Mutating a helical minibinder against an SCP2 domain

The target is an SCP2 domain-containing protein from Chloroflexota.

Target sequence: MPFYKNDEQIYTVMDVLIARLRNEKPNPVDALSSSHMNVRITLSDPAAQITFQGKKRPVNVIYGLSDGRATLEISMTADQMHLILLDKYSIKKGFTSGELKVRGPVWKAMSFAEIFAKGREHYPQVLKDQGLAYA

Starting design: MMTEKEKKYARARSAFLEMAKEQYEEDIRRLRSGIHPEEALKDYEEFKEGARIILDMFEEIRKELKQ

Predicted complex (target, then binder):
Amino acid sequence: MPFYKNDEQIYTVMDVLIARLRNEKPNPVDALSSSHMNVRITLSDPAAQITFQGKKRPVNVIYGLSDGRATLEISMTADQMHLILLDKYSIKKGFTSGELKVRGPVWKAMSFAEIFAKGREHYPQVLKDQGLAYA
Amino acid sequence: MMTEKEKKYARARSAFLEMAKEQYEEDIRRLRSGIHPEEALKDYEEFKEGARIILDMFEEIRKELKQ
Repeated sequence: MPFYKNDEQIYTVMDVLIARLRNEKPNPVDALSSSHMNVRITLSDPAAQITFQGKKRPVNVIYGLSDGRATLEISMTADQMHLILLDKYSIKKGFTSGELKVRGPVWKAMSFAEIFAKGREHYPQVLKDQGLAYA
Repeated sequence: MMTEKEKKYARARSAFLEMAKEQYEEDIRRLRSGIHPEEALKDYEEFKEGARIILDMFEEIRKELKQ
């Protein structure tokens, strides 16, 4: 059974998470601009899309469909993203198994992976604050 | 006889190696062109370091699959 009911729930949680990350010093969201990439996460079950506009600062985050092609496109299920943020699913194993589908210059993905690493520090509390149970 | 996990791993590794070969060829072409040589060298070094890290990830997982 999927953890998230719909895309609105995903966007609410992720917006709170991103806001917490922006308060970090250094700010890991804006650090993406060093890579000069637009990064898109496309989720399924439920369908959702999150785009980080990392070609300039401040790095804007778009929830929902956006125009244009991203530099790096990452596809996963919403449950996979949830488990990654709970440190219960290995990005390394997901990438090397093809379960996380990546299109684009994957060797530049280190900056984006840091957002997930920092996100794991905040995600459990964000879920709790939103009244969401998790495993 | 290969398990389903081993088949998925092999496909993912092969896809990465194909993409890496294409990027290497592009980087070499840029370096040989002489156009913006400092930028081309910087991009090539970034690619080499990133590719090494990714190949290390594949090797780590390979060892786990053998267990």

The 67-residue binder lays two helices against the target. From the first, Lys8, Ala12 and Phe16 meet target Ser97, Thr96 and Val106 respectively, while Met19 and Gln23 reach target Trp107. From the second, Phe47, Ile54, Met57, Phe58 and Ile61 cover a surface that includes target Phe95, Thr96, Trp107 and Met110. Binder Glu46 lies against target Lys108, and Glu60 and Glu64 form salt bridges with target Lys92 and Lys93.

All structures and effects here come from a prediction model, with no binding measured. Each variant is compared with the template, the best design up to that point.

Problem. What follows from changing binder tyrosine 9 to threonine?

Solution. The variant scores far below the template. Tyr9, in the first helix, only grazes target Thr96, yet with threonine the model cannot place the binder reliably. So faint a contact does not explain the loss.

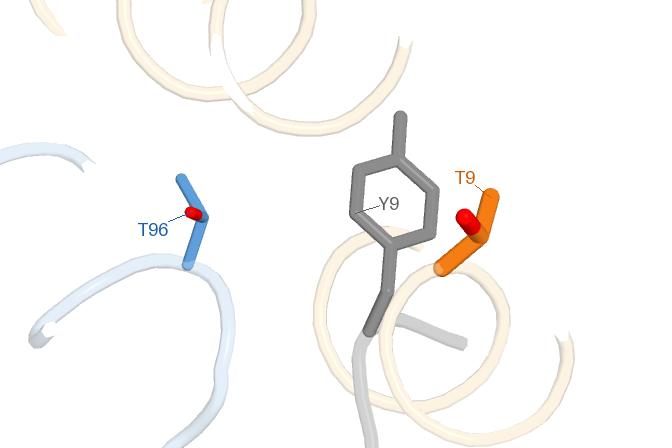
Tyrosine 9 to threonine, overlaid on the template near target Thr96, with the old side chain gray, the new one orange and target residues blue. Only one of the repeated predictions is pictured each time, with dashes for its possible hydrogen bonds; the text goes by what most predictions agree on, which may be fewer bonds.

Problem. How does binder methionine 19 to glutamine fare?

Solution. It is predicted to bind more tightly and becomes the template. Met19 packs against target Val106 and Trp107. Gln19 gives up Val106, keeps Trp107 and hydrogen-bonds to the backbone of Gly104 in a target loop. Glutamine has a similar reach but ends in an amide, which probably suits the polar backbone exposed there.

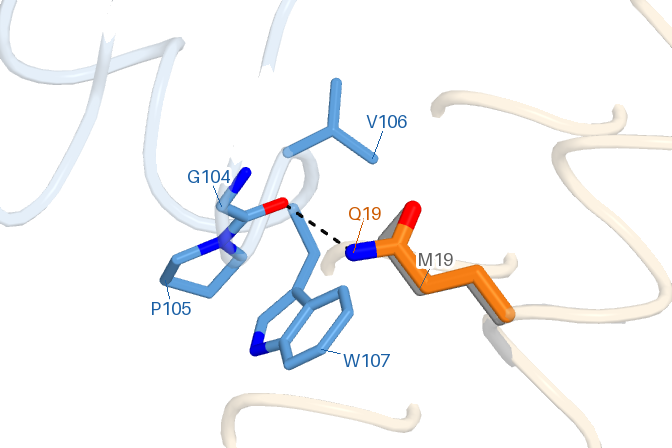
Methionine 19 to glutamine, with target Gly104, Pro105, Val106 and Trp107.

Problem. What is the effect of binder phenylalanine 58 to isoleucine?

Solution. The predicted effect is strongly negative. Phe58, in the second helix, rests on target Phe95 and Thr96, whereas Ile58 yields no dependable pose. Isoleucine is also hydrophobic, so the missing property may be the ring's size or flat shape.

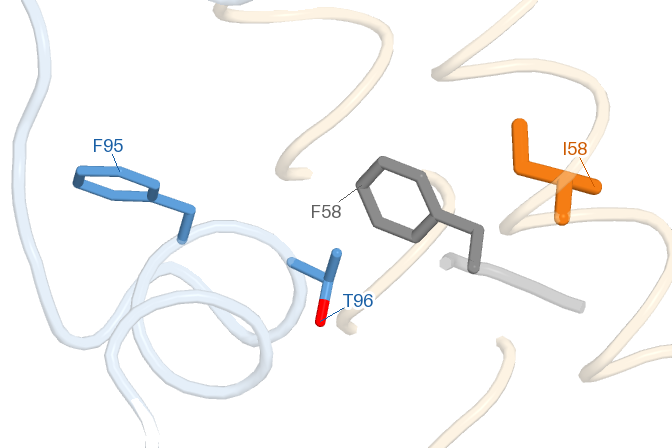
Phenylalanine 58 to isoleucine, with target Phe95 and Thr96.

Problem. What about phenylalanine 58 to asparagine?

Solution. This variant scores far below the template, and its placement is uncertain. A short polar amide is probably unable to cover target Phe95 and Thr96 as the ring does.

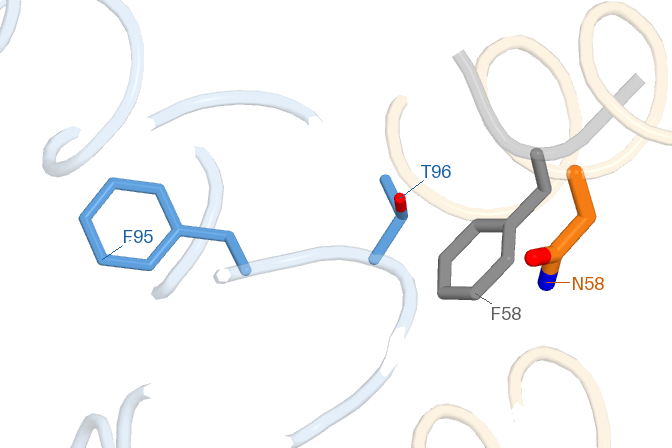
Phenylalanine 58 to asparagine, with target Phe95 and Thr96.

Problem. And phenylalanine 58 to glutamate?

Solution. It is predicted to bind much more weakly, again without a settled pose. A charge beside target Phe95 may be costly, but hydrophobic, polar and charged replacements all fare poorly, which points to the lost ring as the shared cause. Phe58 stays.

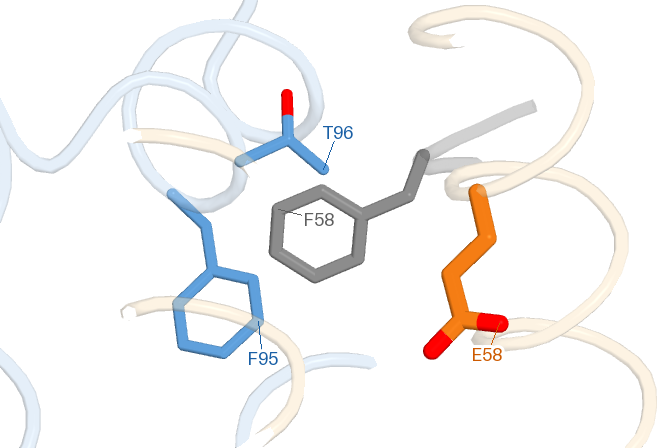
Phenylalanine 58 to glutamate, with target Phe95 and Thr96.

Problem. What happens with binder phenylalanine 16 to glutamine?

Solution. The predicted effect is large and negative. Phe16 packs from the first helix onto target Val106, and with Gln16 no trustworthy complex emerges. Valine's side chain offers an amide nothing to hydrogen-bond with, so the mutation probably removes hydrophobic packing without compensation.

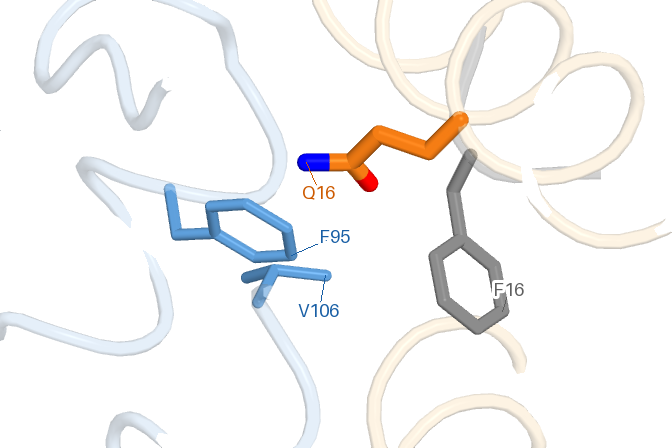
Phenylalanine 16 to glutamine, overlaid on the template near target Phe95 and Val106.

Problem. How does the binder fare with glutamine 23 to threonine, phenylalanine 58 to isoleucine, glutamate 60 to aspartate and glutamate 64 to arginine together?

Solution. The variant scores far below the template and has no reliable pose. The original residues provide Gln23's contact with target Trp107, Phe58's packing and the salt bridges to target Lys92 and Lys93. Aspartate shortens one acid and arginine reverses the other's charge. However, Ile58 alone causes a similar drop, so the other mutations cannot be judged.

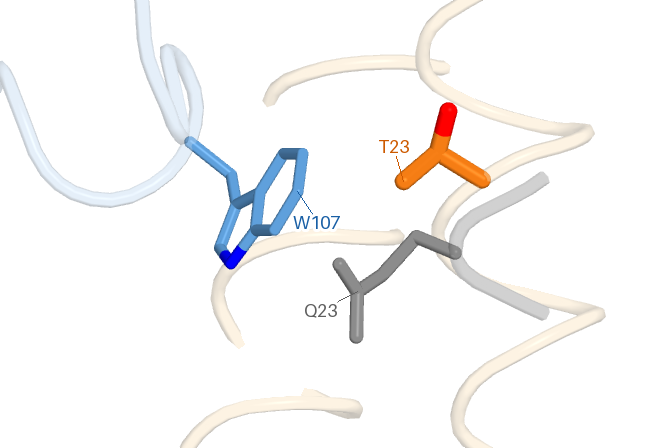
Glutamine 23 to threonine, overlaid on the template near target Trp107.

Problem. What does binder glutamine 23 to tryptophan do?

Solution. It is predicted to bind far more weakly. Gln23 lies against target Trp107, and although two indole rings can stack in principle, the model finds no convincing arrangement with Trp23. The position may need something that glutamine's amide supplies.

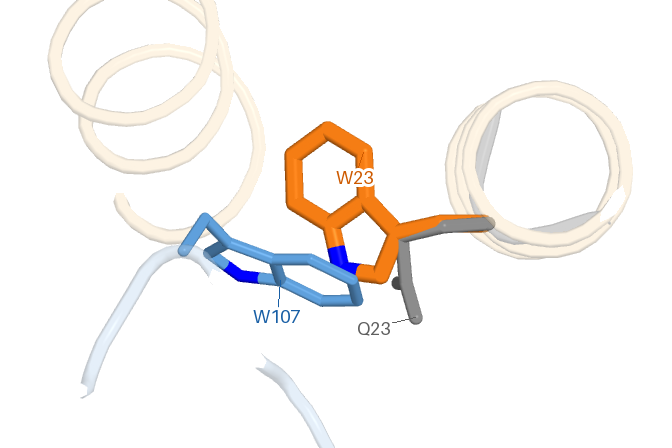
Glutamine 23 to tryptophan, overlaid on the template near target Trp107.

Problem. What comes of binder arginine 11 to glutamate?

Solution. The variant scores about level with the template, which is kept. Neither side chain at this first-helix position holds a contact with the target, which probably explains why reversing the charge matters little. Binder Ile53 picks up target Met110, without evident benefit.

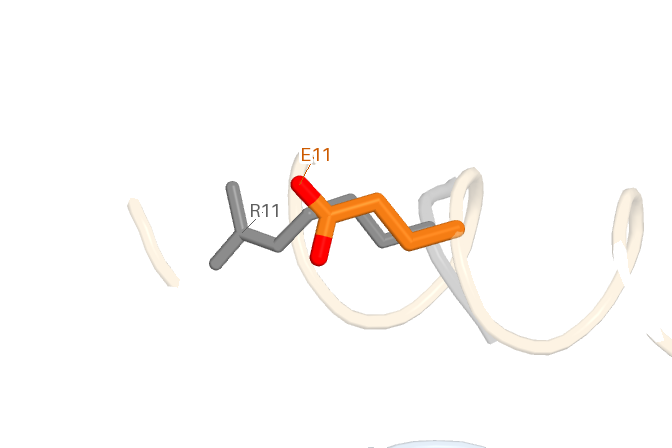
Arginine 11 to glutamate, with no target residue close enough to draw.

Problem. How does binder isoleucine 61 to methionine compare?

Solution. The predicted effect is positive, and this becomes the template. Ile61, late in the second helix, packs on target Lys92, Lys93 and Thr96. Met61 keeps the latter two and trades Lys92 for Ser97, so its longer, unbranched chain may follow the target helix better.

Other contacts shift too. Binder Met57 moves from target Met110 to Thr96, and Glu64 adds packing on Lys93, while binder Ala12 and Glu46 lose their packing on target Thr96 and Lys108. The gain may partly reflect this resettling.

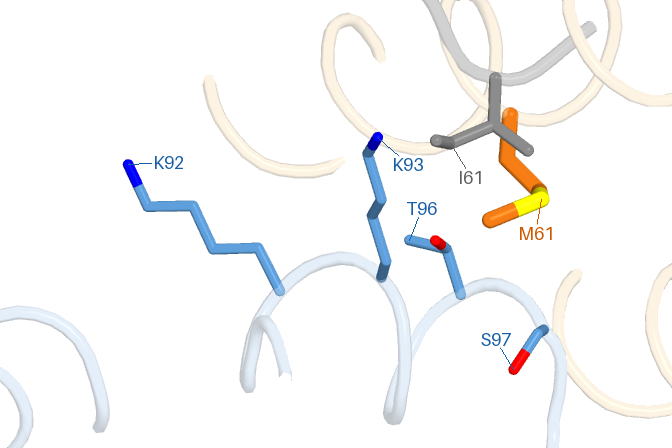
Isoleucine 61 to methionine, with target Lys92, Lys93, Thr96 and Ser97.

Problem. What results from binder glutamine 23 to methionine?

Solution. It scores far below the template. Gln23's contact with target Trp107 gives way to an uncertain pose, even though methionine is close in size. Bulk therefore cannot account for both this result and tryptophan's. Losing the polar amide could, though the contacts show no hydrogen bond to the target that would confirm it.

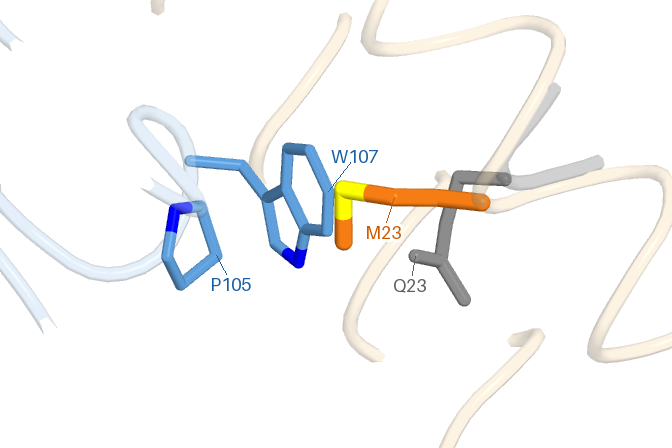
Glutamine 23 to methionine, overlaid on the template near target Pro105 and Trp107.

Problem. What is the joint effect of alanine 15 to glutamate, aspartate 43 to glutamate, glutamate 46 to phenylalanine and glycine 50 to glutamine in the binder?

Solution. The variant is predicted to bind more tightly, and all four mutations enter the template. In the second helix, Glu46 only brushes target Trp107 and Lys108, whereas Phe46 packs on Met110, a natural partner for an aromatic ring. Gly50 hardly reaches target Trp107, while Gln50 lies against it, and glutamine also generally favors a helix more than glycine does.

Positions 15 and 43 have no lasting target contact before or after, and binder Lys8 gains one with target Gly98. The added packing is a plausible explanation, but no single mutation can be credited.

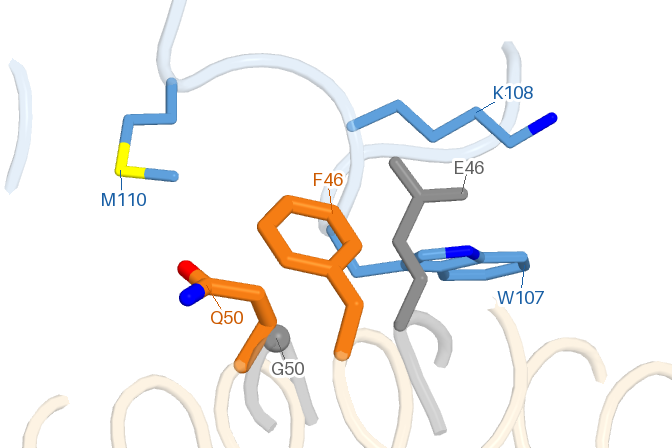
Glutamate 46 to phenylalanine and glycine 50 to glutamine, with target Trp107, Lys108 and Met110.

Problem. What does binder leucine 31 to isoleucine change?

Solution. The predicted effect is neutral, and the template stands. This is a conservative swap in the first helix, where neither residue engages the target.

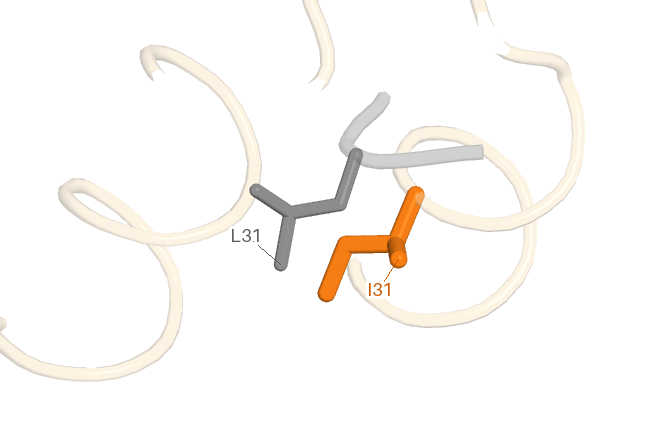
Leucine 31 to isoleucine, with no target residue close enough to draw.

Problem. How does binder tyrosine 9 to arginine fare?

Solution. It is predicted to bind much more weakly. In the current template, the backbone of Tyr9 hydrogen-bonds to that of target Ser97, but Arg9 leaves the binder's position unresolved. Arginine has the same backbone groups, so the bond alone is no explanation. Since threonine also fares poorly, the ring may help hold this part of the binder in shape.

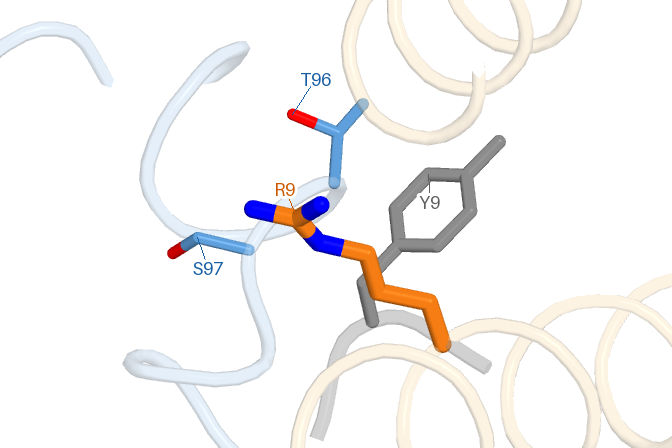
Tyrosine 9 to arginine, with target Thr96 and Ser97.

Problem. What happens when the binder combines glutamine 19 to glutamate, phenylalanine 46 to glutamate, arginine 52 to lysine and methionine 61 to valine?

Solution. The variant scores far below the template. Glu19 still packs on target Trp107 but loses the hydrogen bond to Gly104, plausibly because a carboxylate cannot donate one. Glu46 loses target Met110, and the shorter Val61 keeps Thr96 and Ser97 but not Lys93. Position 52 makes no steady contact either way. How these changes share the blame is unknown.

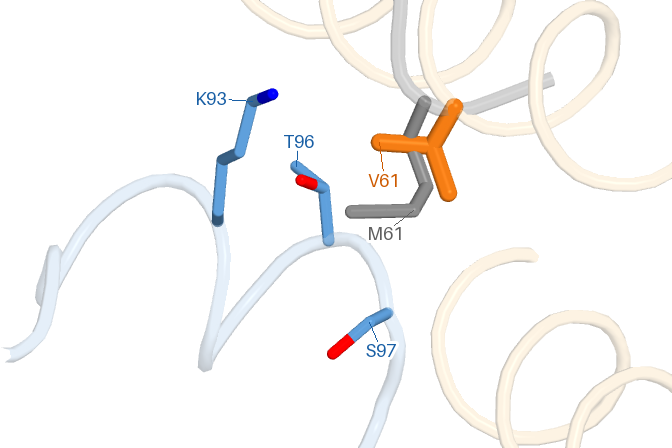
Methionine 61 to valine, with target Lys93, Thr96 and Ser97.

Problem. What follows from binder proline 37 to leucine?

Solution. Predicted binding is about the same, so Pro37 is retained. Replacing proline frees the backbone in the second helix, but neither residue has a persistent target contact.

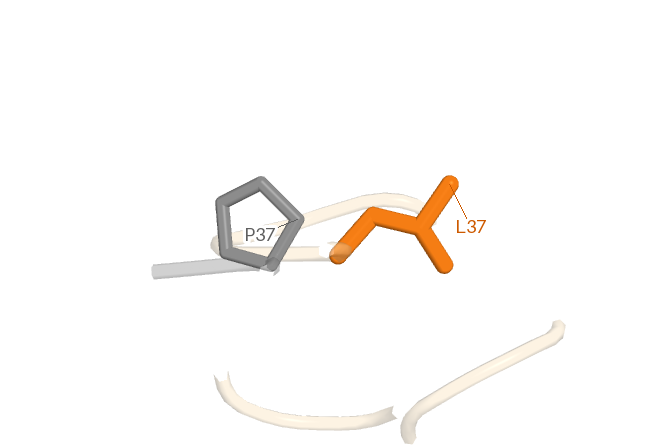
Proline 37 to leucine, with no target residue close enough to draw.

Problem. What is the effect of binder glutamate 22 to alanine?

Solution. The variant scores on a par with the template and is not adopted. Although next to Gln23 in the first helix, neither Glu22 nor Ala22 holds onto the target, so the charge appears dispensable.

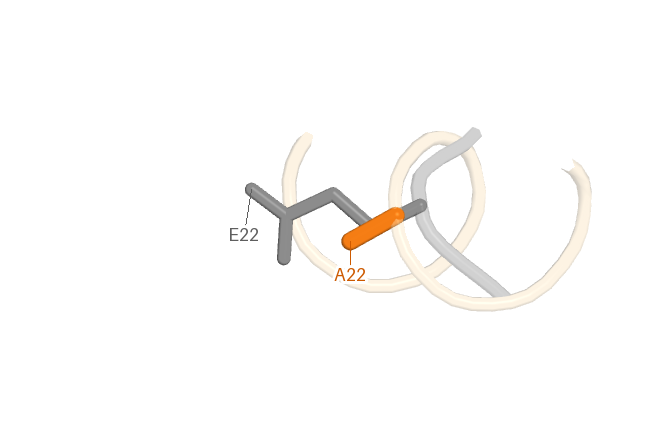
Glutamate 22 to alanine, with no target residue close enough to draw.

The best design overall carries Glu15, Gln19, Glu43, Phe46, Gln50 and Met61. It scores far above the starting design, and its interface is predicted with confidence.

Final design: MMTEKEKKYARARSEFLEQAKEQYEEDIRRLRSGIHPEEALKEYEFFKEQARIILDMFEEMRKELKQ

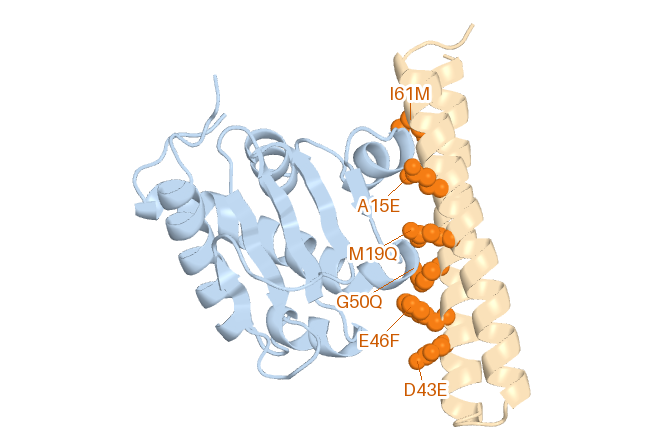
The whole final complex, with the target pale blue, the binder pale orange and side chains that differ from the start as orange spheres.

For this target, the predictions favor a binder with aromatic rings at Phe58, against target Phe95 and Thr96, and Phe16, against Val106, along with tyrosine at position 9 near Ser97. They favor glutamine at 19, bonding to the backbone of target Gly104, and at 23, beside Trp107. Binder Phe47, Gln50 and Ile54 also surround Trp107, and Phe46 covers target Met110, though none is tested alone. A long, flexible methionine at 61 suits target Lys93, Thr96 and Ser97, with binder Met57 packing nearby and Glu64 pairing with Lys93.

The predictions argue against giving up the rings at 9, 16 and 58, putting tryptophan or methionine at 23, or combining acids at 19 and 46 with a short side chain at 61. Positions 11, 22, 31 and 37 tolerate the mutations tried but offer no predicted gain.